# Reshaping a minibinder for a bacterial PD-(D/E)XK endonuclease-like protein

The binder covers a surface where a leucine-rich helix lies beside strands bearing both charged and nonpolar side chains. This surface belongs to a bacterial PD-(D/E)XK endonuclease-like domain-containing protein, and the binder is a three-helix design of 70 residues.

Target sequence: MNFPPHVSPLIRLSQGYLNLLEACPRKFQHIYFDQLGSLPNIEQQDKQTWGSRFHLLMQQRELGLPVESFVEEDAQLQRWVTSLISAAPEILTSNPETFRQSEHCRTLNIDGYVLTVIYDLLIADNEKAQILDWKTYPKPKHQRLVAKDWQTRLYLYVLAETSDYLPEQISMTYWFVQSQPQPESLKFTYSATMHEQTKRDLTNLLKKLTDWLRRYQETGEDFPQVSATANLCHYCNFTVRCERSPEVTTATNREKLPNLAEIQEVSL

Starting binder: MYELTEEEREYLREFQRALRDFREEEGGRLSREERRRRAFEIYAQFYLEFRYYFRDSFGYLLDILRRYLR

Co-folded model of the target and the binder:
Amino acid sequence: MNFPPHVSPLIRLSQGYLNLLEACPRKFQHIYFDQLGSLPNIEQQDKQTWGSRFHLLMQQRELGLPVESFVEEDAQLQRWVTSLISAAPEILTSNPETFRQSEHCRTLNIDGYVLTVIYDLLIADNEKAQILDWKTYPKPKHQRLVAKDWQTRLYLYVLAETSDYLPEQISMTYWFVQSQPQPESLKFTYSATMHEQTKRDLTNLLKKLTDWLRRYQETGEDFPQVSATANLCHYCNFTVRCERSPEVTTATNREKLPNLAEIQEVSL
Amino acid sequence: MYELTEEEREYLREFQRALRDFREEEGGRLSREERRRRAFEIYAQFYLEFRYYFRDSFGYLLDILRRYLR
Repeated sequence: MNFPPHVSPLIRLSQGYLNLLEACPRKFQHIYFDQLGSLPNIEQQDKQTWGSRFHLLMQQRELGLPVESFVEEDAQLQRWVTSLISAAPEILTSNPETFRQSEHCRTLNIDGYVLTVIYDLLIADNEKAQILDWKTYPKPKHQRLVAKDWQTRLYLYVLAETSDYLPEQISMTYWFVQSQPQPESLKFTYSATMHEQTKRDLTNLLKKLTDWLRRYQETGEDFPQVSATANLCHYCNFTVRCERSPEVTTATNREKLPNLAEIQEVSL
Repeated sequence: MYELTEEEREYLREFQRALRDFREEEGGRLSREERRRRAFEIYAQFYLEFRYYFRDSFGYLLDILRRYLR
């Protein structure tokens, strides 16, 4: 089934956009369609985040290139790579019988959308497929929060839908490289039951998105806001645009003016 | 596959041109090992910028490098 013709001809959704849409549809509209939070004007600092640089070192290793000094100022990153290999040598050791690919991309067309995943490393043989993801931030305290994140759910789902592996043959493992004294992992197995639940949740979310897009384009109706009582807006960059600012933030510059009272009718 | 935007396609073409220019200007003077290393350095510069601006579609960049390295 096609998208409505007045919607953008290509709507691509990654796990980050699914998390955003689920958290606040109005914020999704602001970022995705109005492009209000797309690219920060940051002078190169975010381009050199530890996460992106660690991912590059792992890609370099997978290509058979020596992990080395083009990032010589990153001795910590190189130590993290060495520690990870020591902690999980069987996963990171090359095996000619096993398919291995870093930055492995898969897409799935569903309900008029293109869902995109990119696995930091996919390791697969005729028995199982393992998705690996490298995290350069600390391991979260609650596994349940990671399990609910669309990075986990969508990544497992797309692999099952785009391959011949049964859900029970698929797993995803996060590696937290900052953990001391050694990297820690968090592994999620998959199942047909989880696959069907993910399909239902994803389909329901995309159906809502389609309905909101239709109304947005046909009538100008904005996507729904989260409940004002949910306290989700106090850290949002769009509080003024959504009219969710506390009155304190409207410490109106006109009302705070040292101006003479005759300038304003009410003289406040 | 999914469709890339024209901006994304142009960025990938720019990367392909950078690899071609490197091969034509410098690559013949370097050992195979050093050529591969330098090609990866070019890729890394594009990867950091591409991932930052086009978060959903950067996997194609590494596919281009893989083909170049063969």

All structures and outcomes here are computed, not measured, and real binding may differ. Each step alters the working design, the best one so far. Residues belong to the binder unless identified as the target's.

## Step 1: R36->F, A44->G, R51->V, R66->T

R36 rests on target L65 and A44 on target L56, while R51 hydrogen-bonds to target H55 and R66 to the target's S102 backbone. The swaps are predicted to be very damaging and are dropped. No reliable placement emerges; lost hydrogen bonds and a helix-loosening glycine may both contribute.

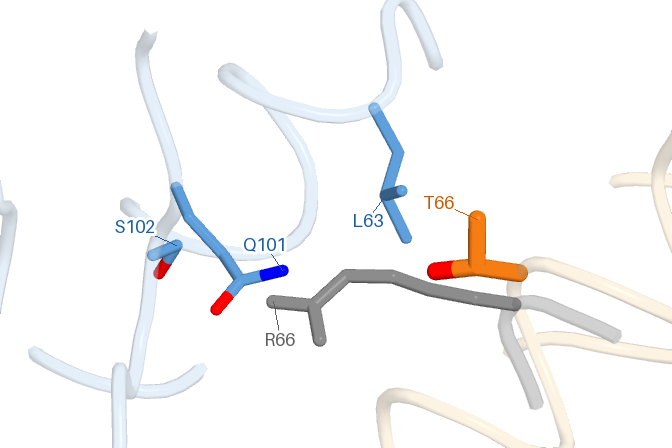
R66->T beside target L63, Q101 and S102, with the old side chain gray, the new one orange and target residues blue. Dashes in these pictures mark polar contacts in a single prediction; some don't hold up in repeat predictions, and the text doesn't count them.

## Step 2: R36->K, Y52->F, Y53->W

R36 lies against target L65, and Y52 against target K47, which Y53 only grazes. Predicted binding is about the same, so the working design stays. The binder shifts: W53 meets target S38 and R51 forms salt bridges with target E103 and D120, but packing lost elsewhere may offset these gains.

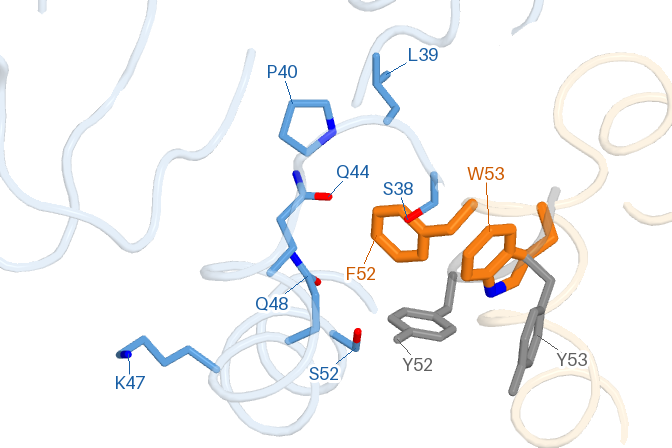
Y52->F and Y53->W near target S38, Q44, K47, Q48 and S52.

## Step 3: R67->E

R67, in helix 3, has no consistent target partner. The swap is predicted to be advantageous and is kept. E67 has no partner either, so contacts do not explain the gain; altered charge balance is one possibility.

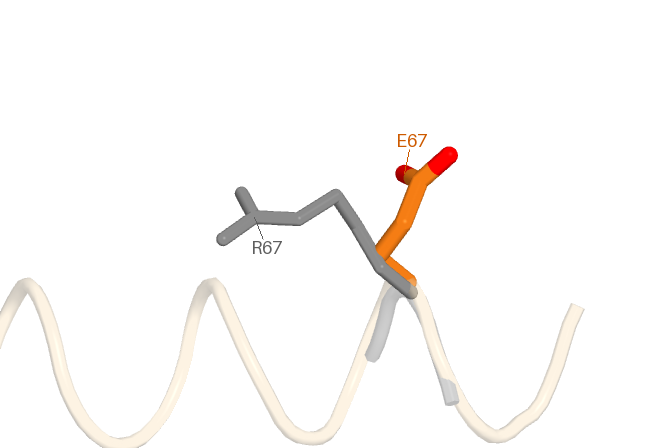
R67->E, with no target residue close enough to show.

## Step 4: Y2->V, R55->P, D56->G, F58->H

Y2 spreads over target R12, T107, V114 and T116. In helix 3, R55 is unengaged, D56 hydrogen-bonds to target T116, and F58 covers target E103 and I118. This variant ranks worse and is set aside. V2 retains only target T107, G56 makes faint contact, and H58 hydrogen-bonds to target E103. A flexible glycine, or a more polar ring against target I118, could be the cost.

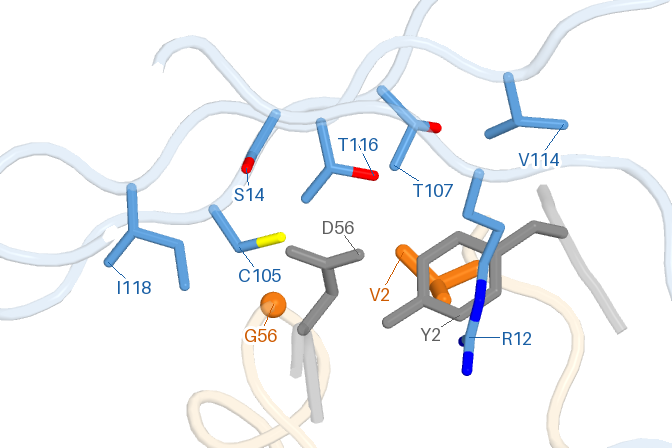
Y2->V and D56->G by target R12, T107, V114 and T116.

## Step 5: E8->N, Y43->H, L62->F, R66->W

E8 forms a salt bridge with target R12, and Y43 contacts target L56 and hydrogen-bonds to target Q59. L62 and R66 line the target's Q101 to E103 stretch. By the model, the variant is far less likely to bind, and it is discarded. Its position is uncertain, perhaps because polar links disappear as bulky rings arrive.

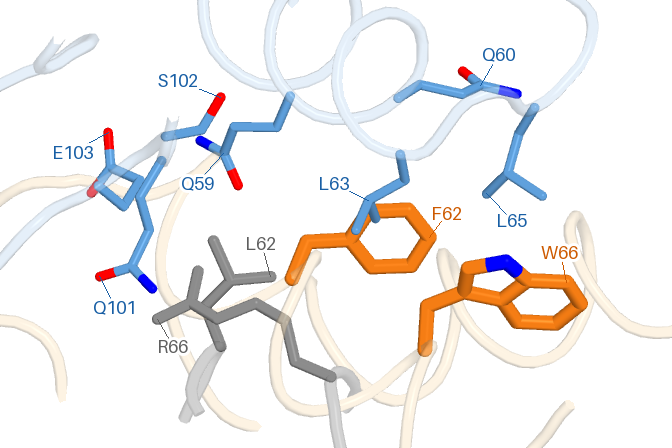
R66->W and L62->F, overlaid on the earlier pose, near target Q59, Q101, S102 and E103.

## Step 6: L62->Q

L62 sits against target S102 and E103. The swap is predicted to be tolerated, but is not adopted. Q62 makes only light contact, Y47 gains a hydrogen bond to target E103, and Y43 leaves target L56. Leucine's packing here appears dispensable.

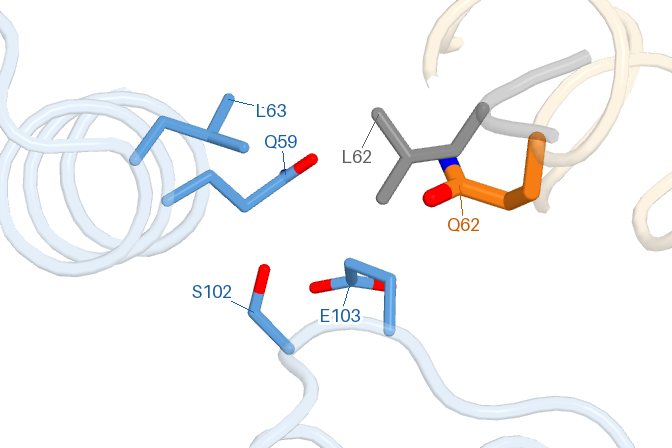
L62->Q among target Q59, L63, S102 and E103.

## Step 7: E8->Q, Y52->L

E8 pairs with target R12, and Y52 currently leans on target Q45. Predicted binding is much weaker, and neither swap is kept. Q8 only brushes target R12, as L52 does target P40. A neutral amide cannot form the salt bridge, a plausible cause, though the lost tyrosine may also matter.

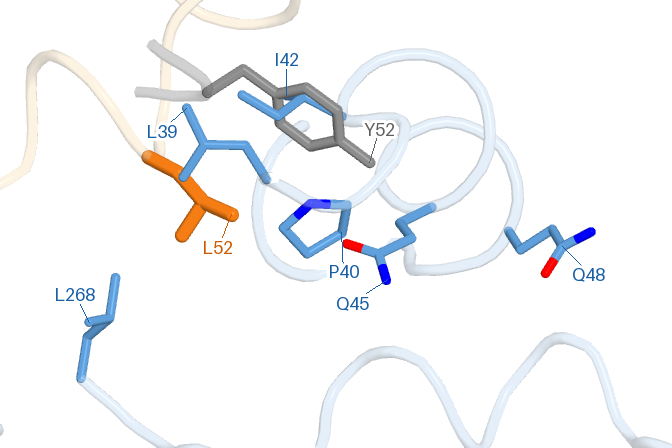
Y52->L near target P40, Q45 and Q48.

## Step 8: M1->F, E3->D, Y47->Q, R55->Q

M1 and E3 skim target N109 and R12 respectively, Y47 rests on target L56, and R55 has no lasting partner. The combination ranks far worse and is dropped. The binder moves, with Q47 hydrogen-bonding to target Q59 and Q55 to target Y17, while R36 and L69 lose target L63. The new bonds apparently cannot compensate for the displacement or the missing aromatic ring.

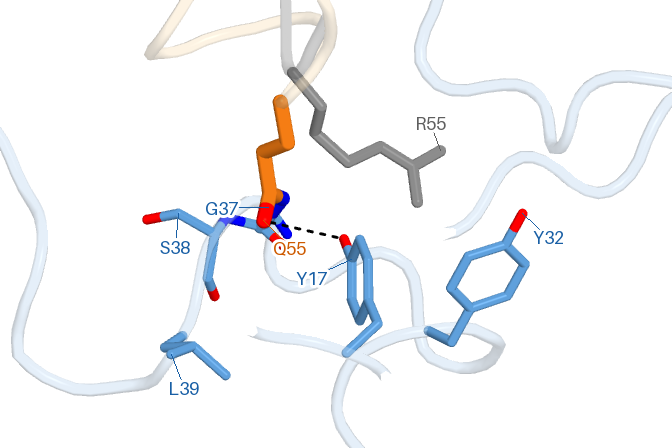
R55->Q near target Y17, Y32 and S38.

## Step 9: L48->E, L62->V

L48, in helix 2, touches target L56, and L62 meets target S102 and E103. Predicted binding is stronger, and both swaps join the working design. E48 and Y52 hydrogen-bond to target S52, and Y47 to target E103, while V62 makes little contact. Glutamate may suit the serine's hydroxyl, and the smaller valine may give Y47 room; their contributions are not separated.

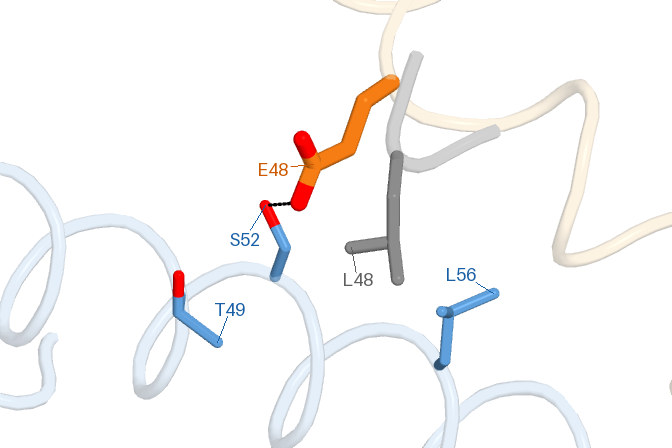
L48->E beside target T49, S52 and L56.

## Step 10: Y2->R, F40->Y, Y43->F, V62->L

F40 nestles among target L56, Q59, Q60, L63 and L65. Y43 hydrogen-bonds to target Q59, which V62 grazes, and Y2 contacts target R12 and V114. The set is predicted to be severely damaging and is rejected. No dependable complex results. Possible causes include a hydroxyl added among leucines, another removed from its glutamine partner, and repulsion between R2 and target R12.

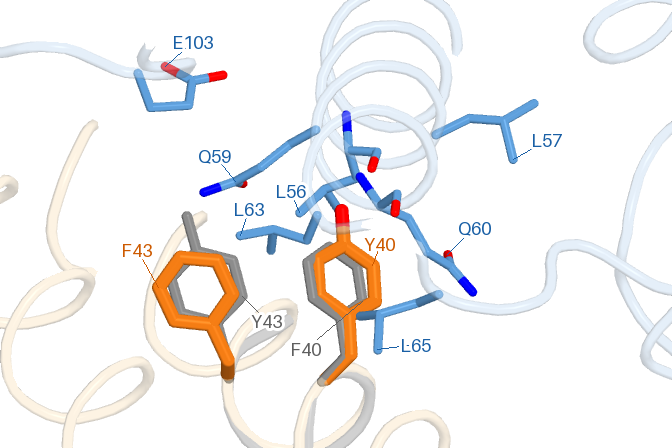
F40->Y and Y43->F, overlaid on the earlier pose, with target L56, Q59, Q60, L63 and L65.

## Step 11: Y2->V, R37->V, Y53->N, R55->P

Y2 lies on target R12 and V114, R37 meets target P66, and Y53 is unengaged. R55 now contacts target S14, Q15 and I118. The variant ranks better and becomes the working design. V37 keeps target P66 and Y52 gains target Q44, while V2, N53 and P55 touch only lightly, so contacts explain little. V2 and P55 also appear in step 4, which suggests that its other swaps, or its different background, account for that decline.

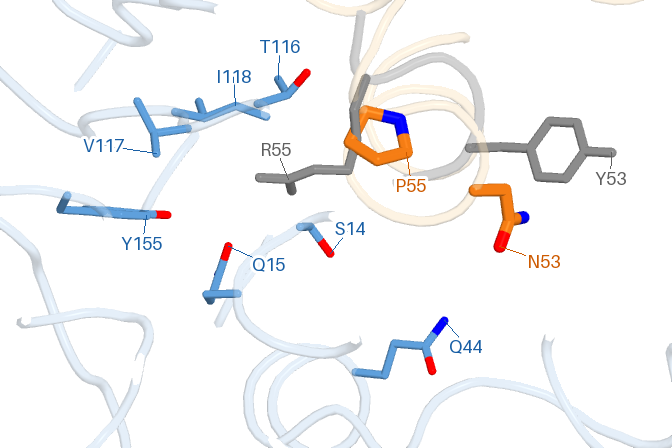
R55->P and Y53->N near target S14, Q15, Q44, T116 and I118.

## Step 12: R36->L, Y43->S, Y52->K

R36 contacts target L65, Y43 engages target L56 and Q59, and Y52 meets target Q44. The model makes this variant much less likely to bind, so it is abandoned. It has no convincing placement. Serine is probably too short to replace Y43, though all three swaps remain suspects.

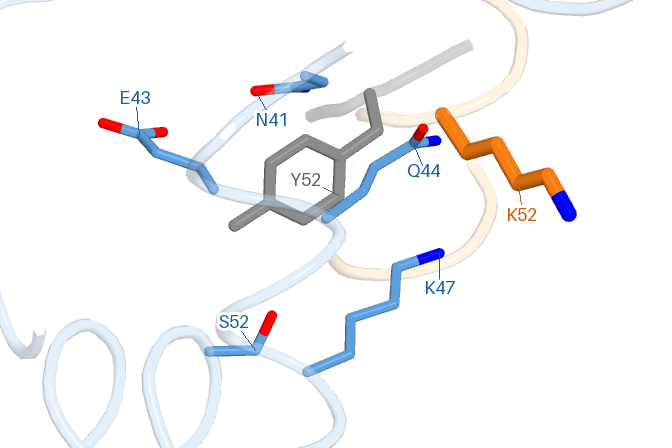
Y52->K, overlaid on the earlier pose, near target E43, Q44 and K47.

## Step 13: L4->F, E8->V, F40->N, Y43->L

L4 skims target R12, E8 pairs with it, and F40 and Y43 cover the target helix around L56 and Q59. Predicted binding is far weaker, leaving the working design unchanged. New contacts cannot be assigned, but removing a salt bridge and both rings plausibly undermines two parts of the interface at once.

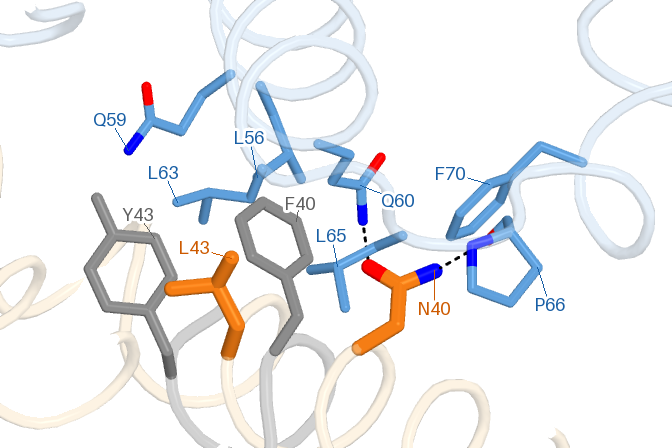
F40->N and Y43->L with target L56, Q59, L63 and L65.

## Step 14: E41->Q, Y47->F

E41 brushes target S69 and F70. Y47 lies against target S52 and L56 and hydrogen-bonds to target E103. The pair ranks about level and is not retained. Q41 has no stable contact, while F47 preserves the ring's packing and adds target H55, suggesting that this hydroxyl is optional.

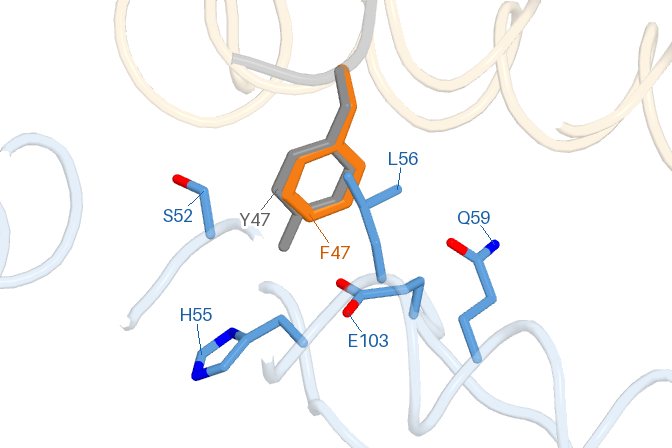
Y47->F among target S52, H55, L56 and E103.

## Step 15: E41->I

E41 only just reaches target S69 and F70. Isoleucine is predicted to be tolerated, though the working design keeps glutamate. I41 finds no regular partner, consistent with a position at the rim of the interface.

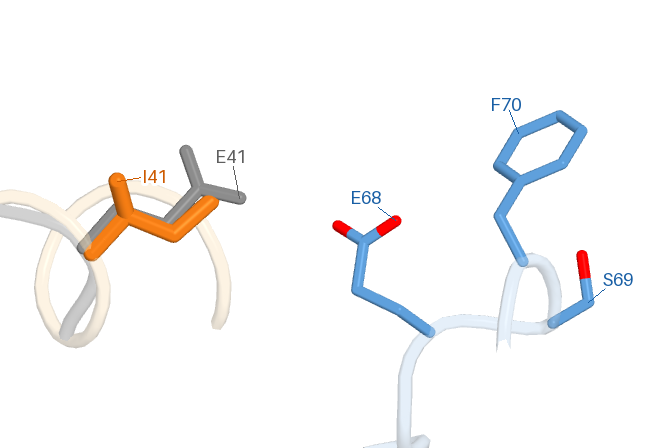
E41->I near target E68, S69 and F70.

## Step 16: E3->V, D56->I, L65->N

E3 has a backbone hydrogen bond to target R12. D56 forms a salt bridge with that arginine and hydrogen-bonds to target T116, while binder L65 grazes target Q59 and L63. Predicted binding weakens, and the swaps are dropped. V3 keeps the backbone bond, I56 offers only packing against target R12 and T116, and N65 loses contact. Isoleucine and asparagine may fit helix 3 poorly here, but no swap is isolated.

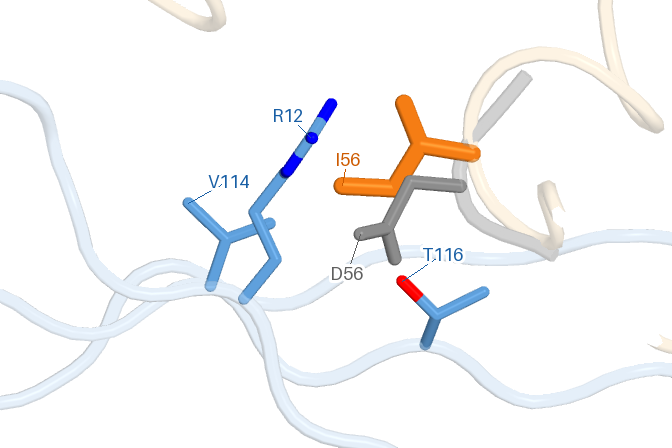
D56->I beside target R12, V114 and T116.

## Step 17: L4->E, Y47->F, E48->D, G59->P

Y47 hydrogen-bonds to target E103, and E48 both bonds to and lies against target S52. L4 and G59 lightly touch target R12 and C105 respectively. The variant ranks worse and is not kept. D48 holds the hydrogen bond without the packing, P59 presses on target C105, and R66 loses its bond to the target's E103 backbone. Since F47 appears tolerated in step 14, the shorter acid or proline strain seems a likelier cause.

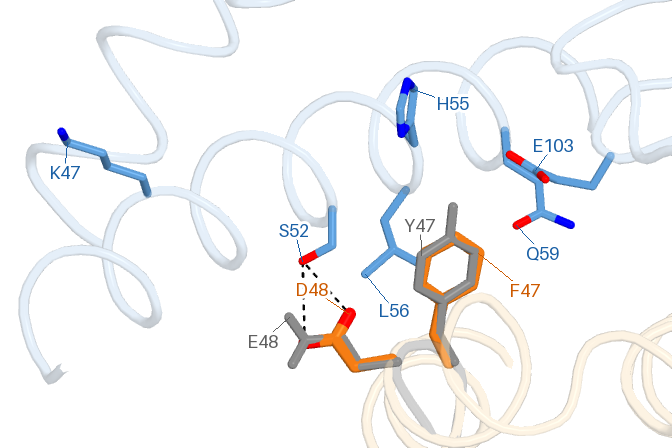
Y47->F and E48->D near target S52, L56 and E103.

## Step 18: Q45->N, D56->L, S57->L

D56 makes polar links to target R12 and T116, while Q45 and S57 have no persistent partners. By the model, this variant is more likely to bind, and all three swaps are kept. L56 rests against target R12 and P55 settles onto target T116, with N45 and L57 unengaged. Leucine favors helices more than the glycine or isoleucine tried at position 56, which may help, although the accompanying swaps differ each time.

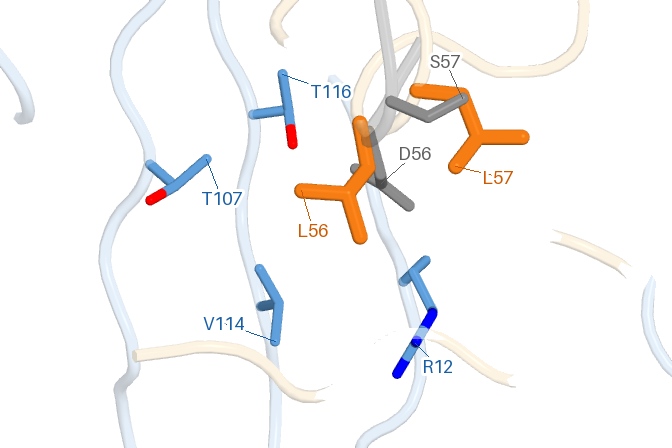
D56->L and S57->L near target R12, T107, V114 and T116.

## The resulting design and what the target favors

Step 18 gives the best design overall, which ranks far better than the start and has a confidently predicted interface. It carries Y2->V, R37->V, Q45->N, L48->E, Y53->N, R55->P, D56->L, S57->L, L62->V and R67->E.

Final binder: MVELTEEEREYLREFQRALRDFREEEGGRLSREERRVRAFEIYANFYEEFRYNFPLLFGYLVDILREYLR

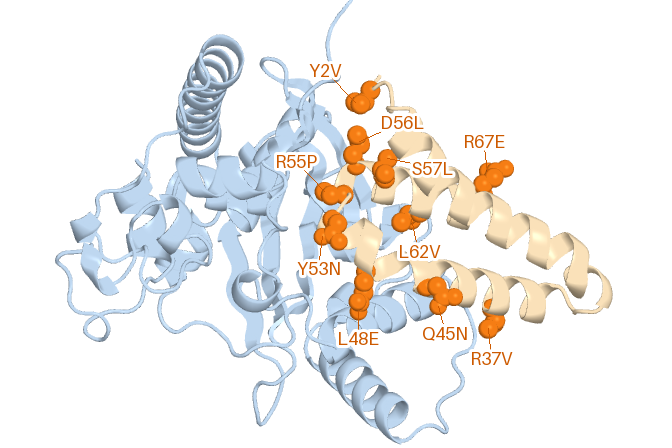
The final complex, with the target pale blue, the binder pale orange and side chains changed from the start as orange spheres.

The predictions favor an aromatic face on helix 2: F40 among the target's leucines, Y43 with its hydroxyl at target Q59, and tyrosine or phenylalanine at position 47. Around this face they favor polar partners, with E8 at target R12, E48 at target S52, R51 at target E103 and D120, and R66 along the target's S102 and E103 backbone. Nonpolar P55, L56 and F58 cover the target's strands, while positions 41 and 62 allow some variety.

The swaps to avoid are those at E8, F40, Y43 and R66. Every variant that changes one of them ranks far worse, although each also carries other swaps, so their individual importance remains an inference.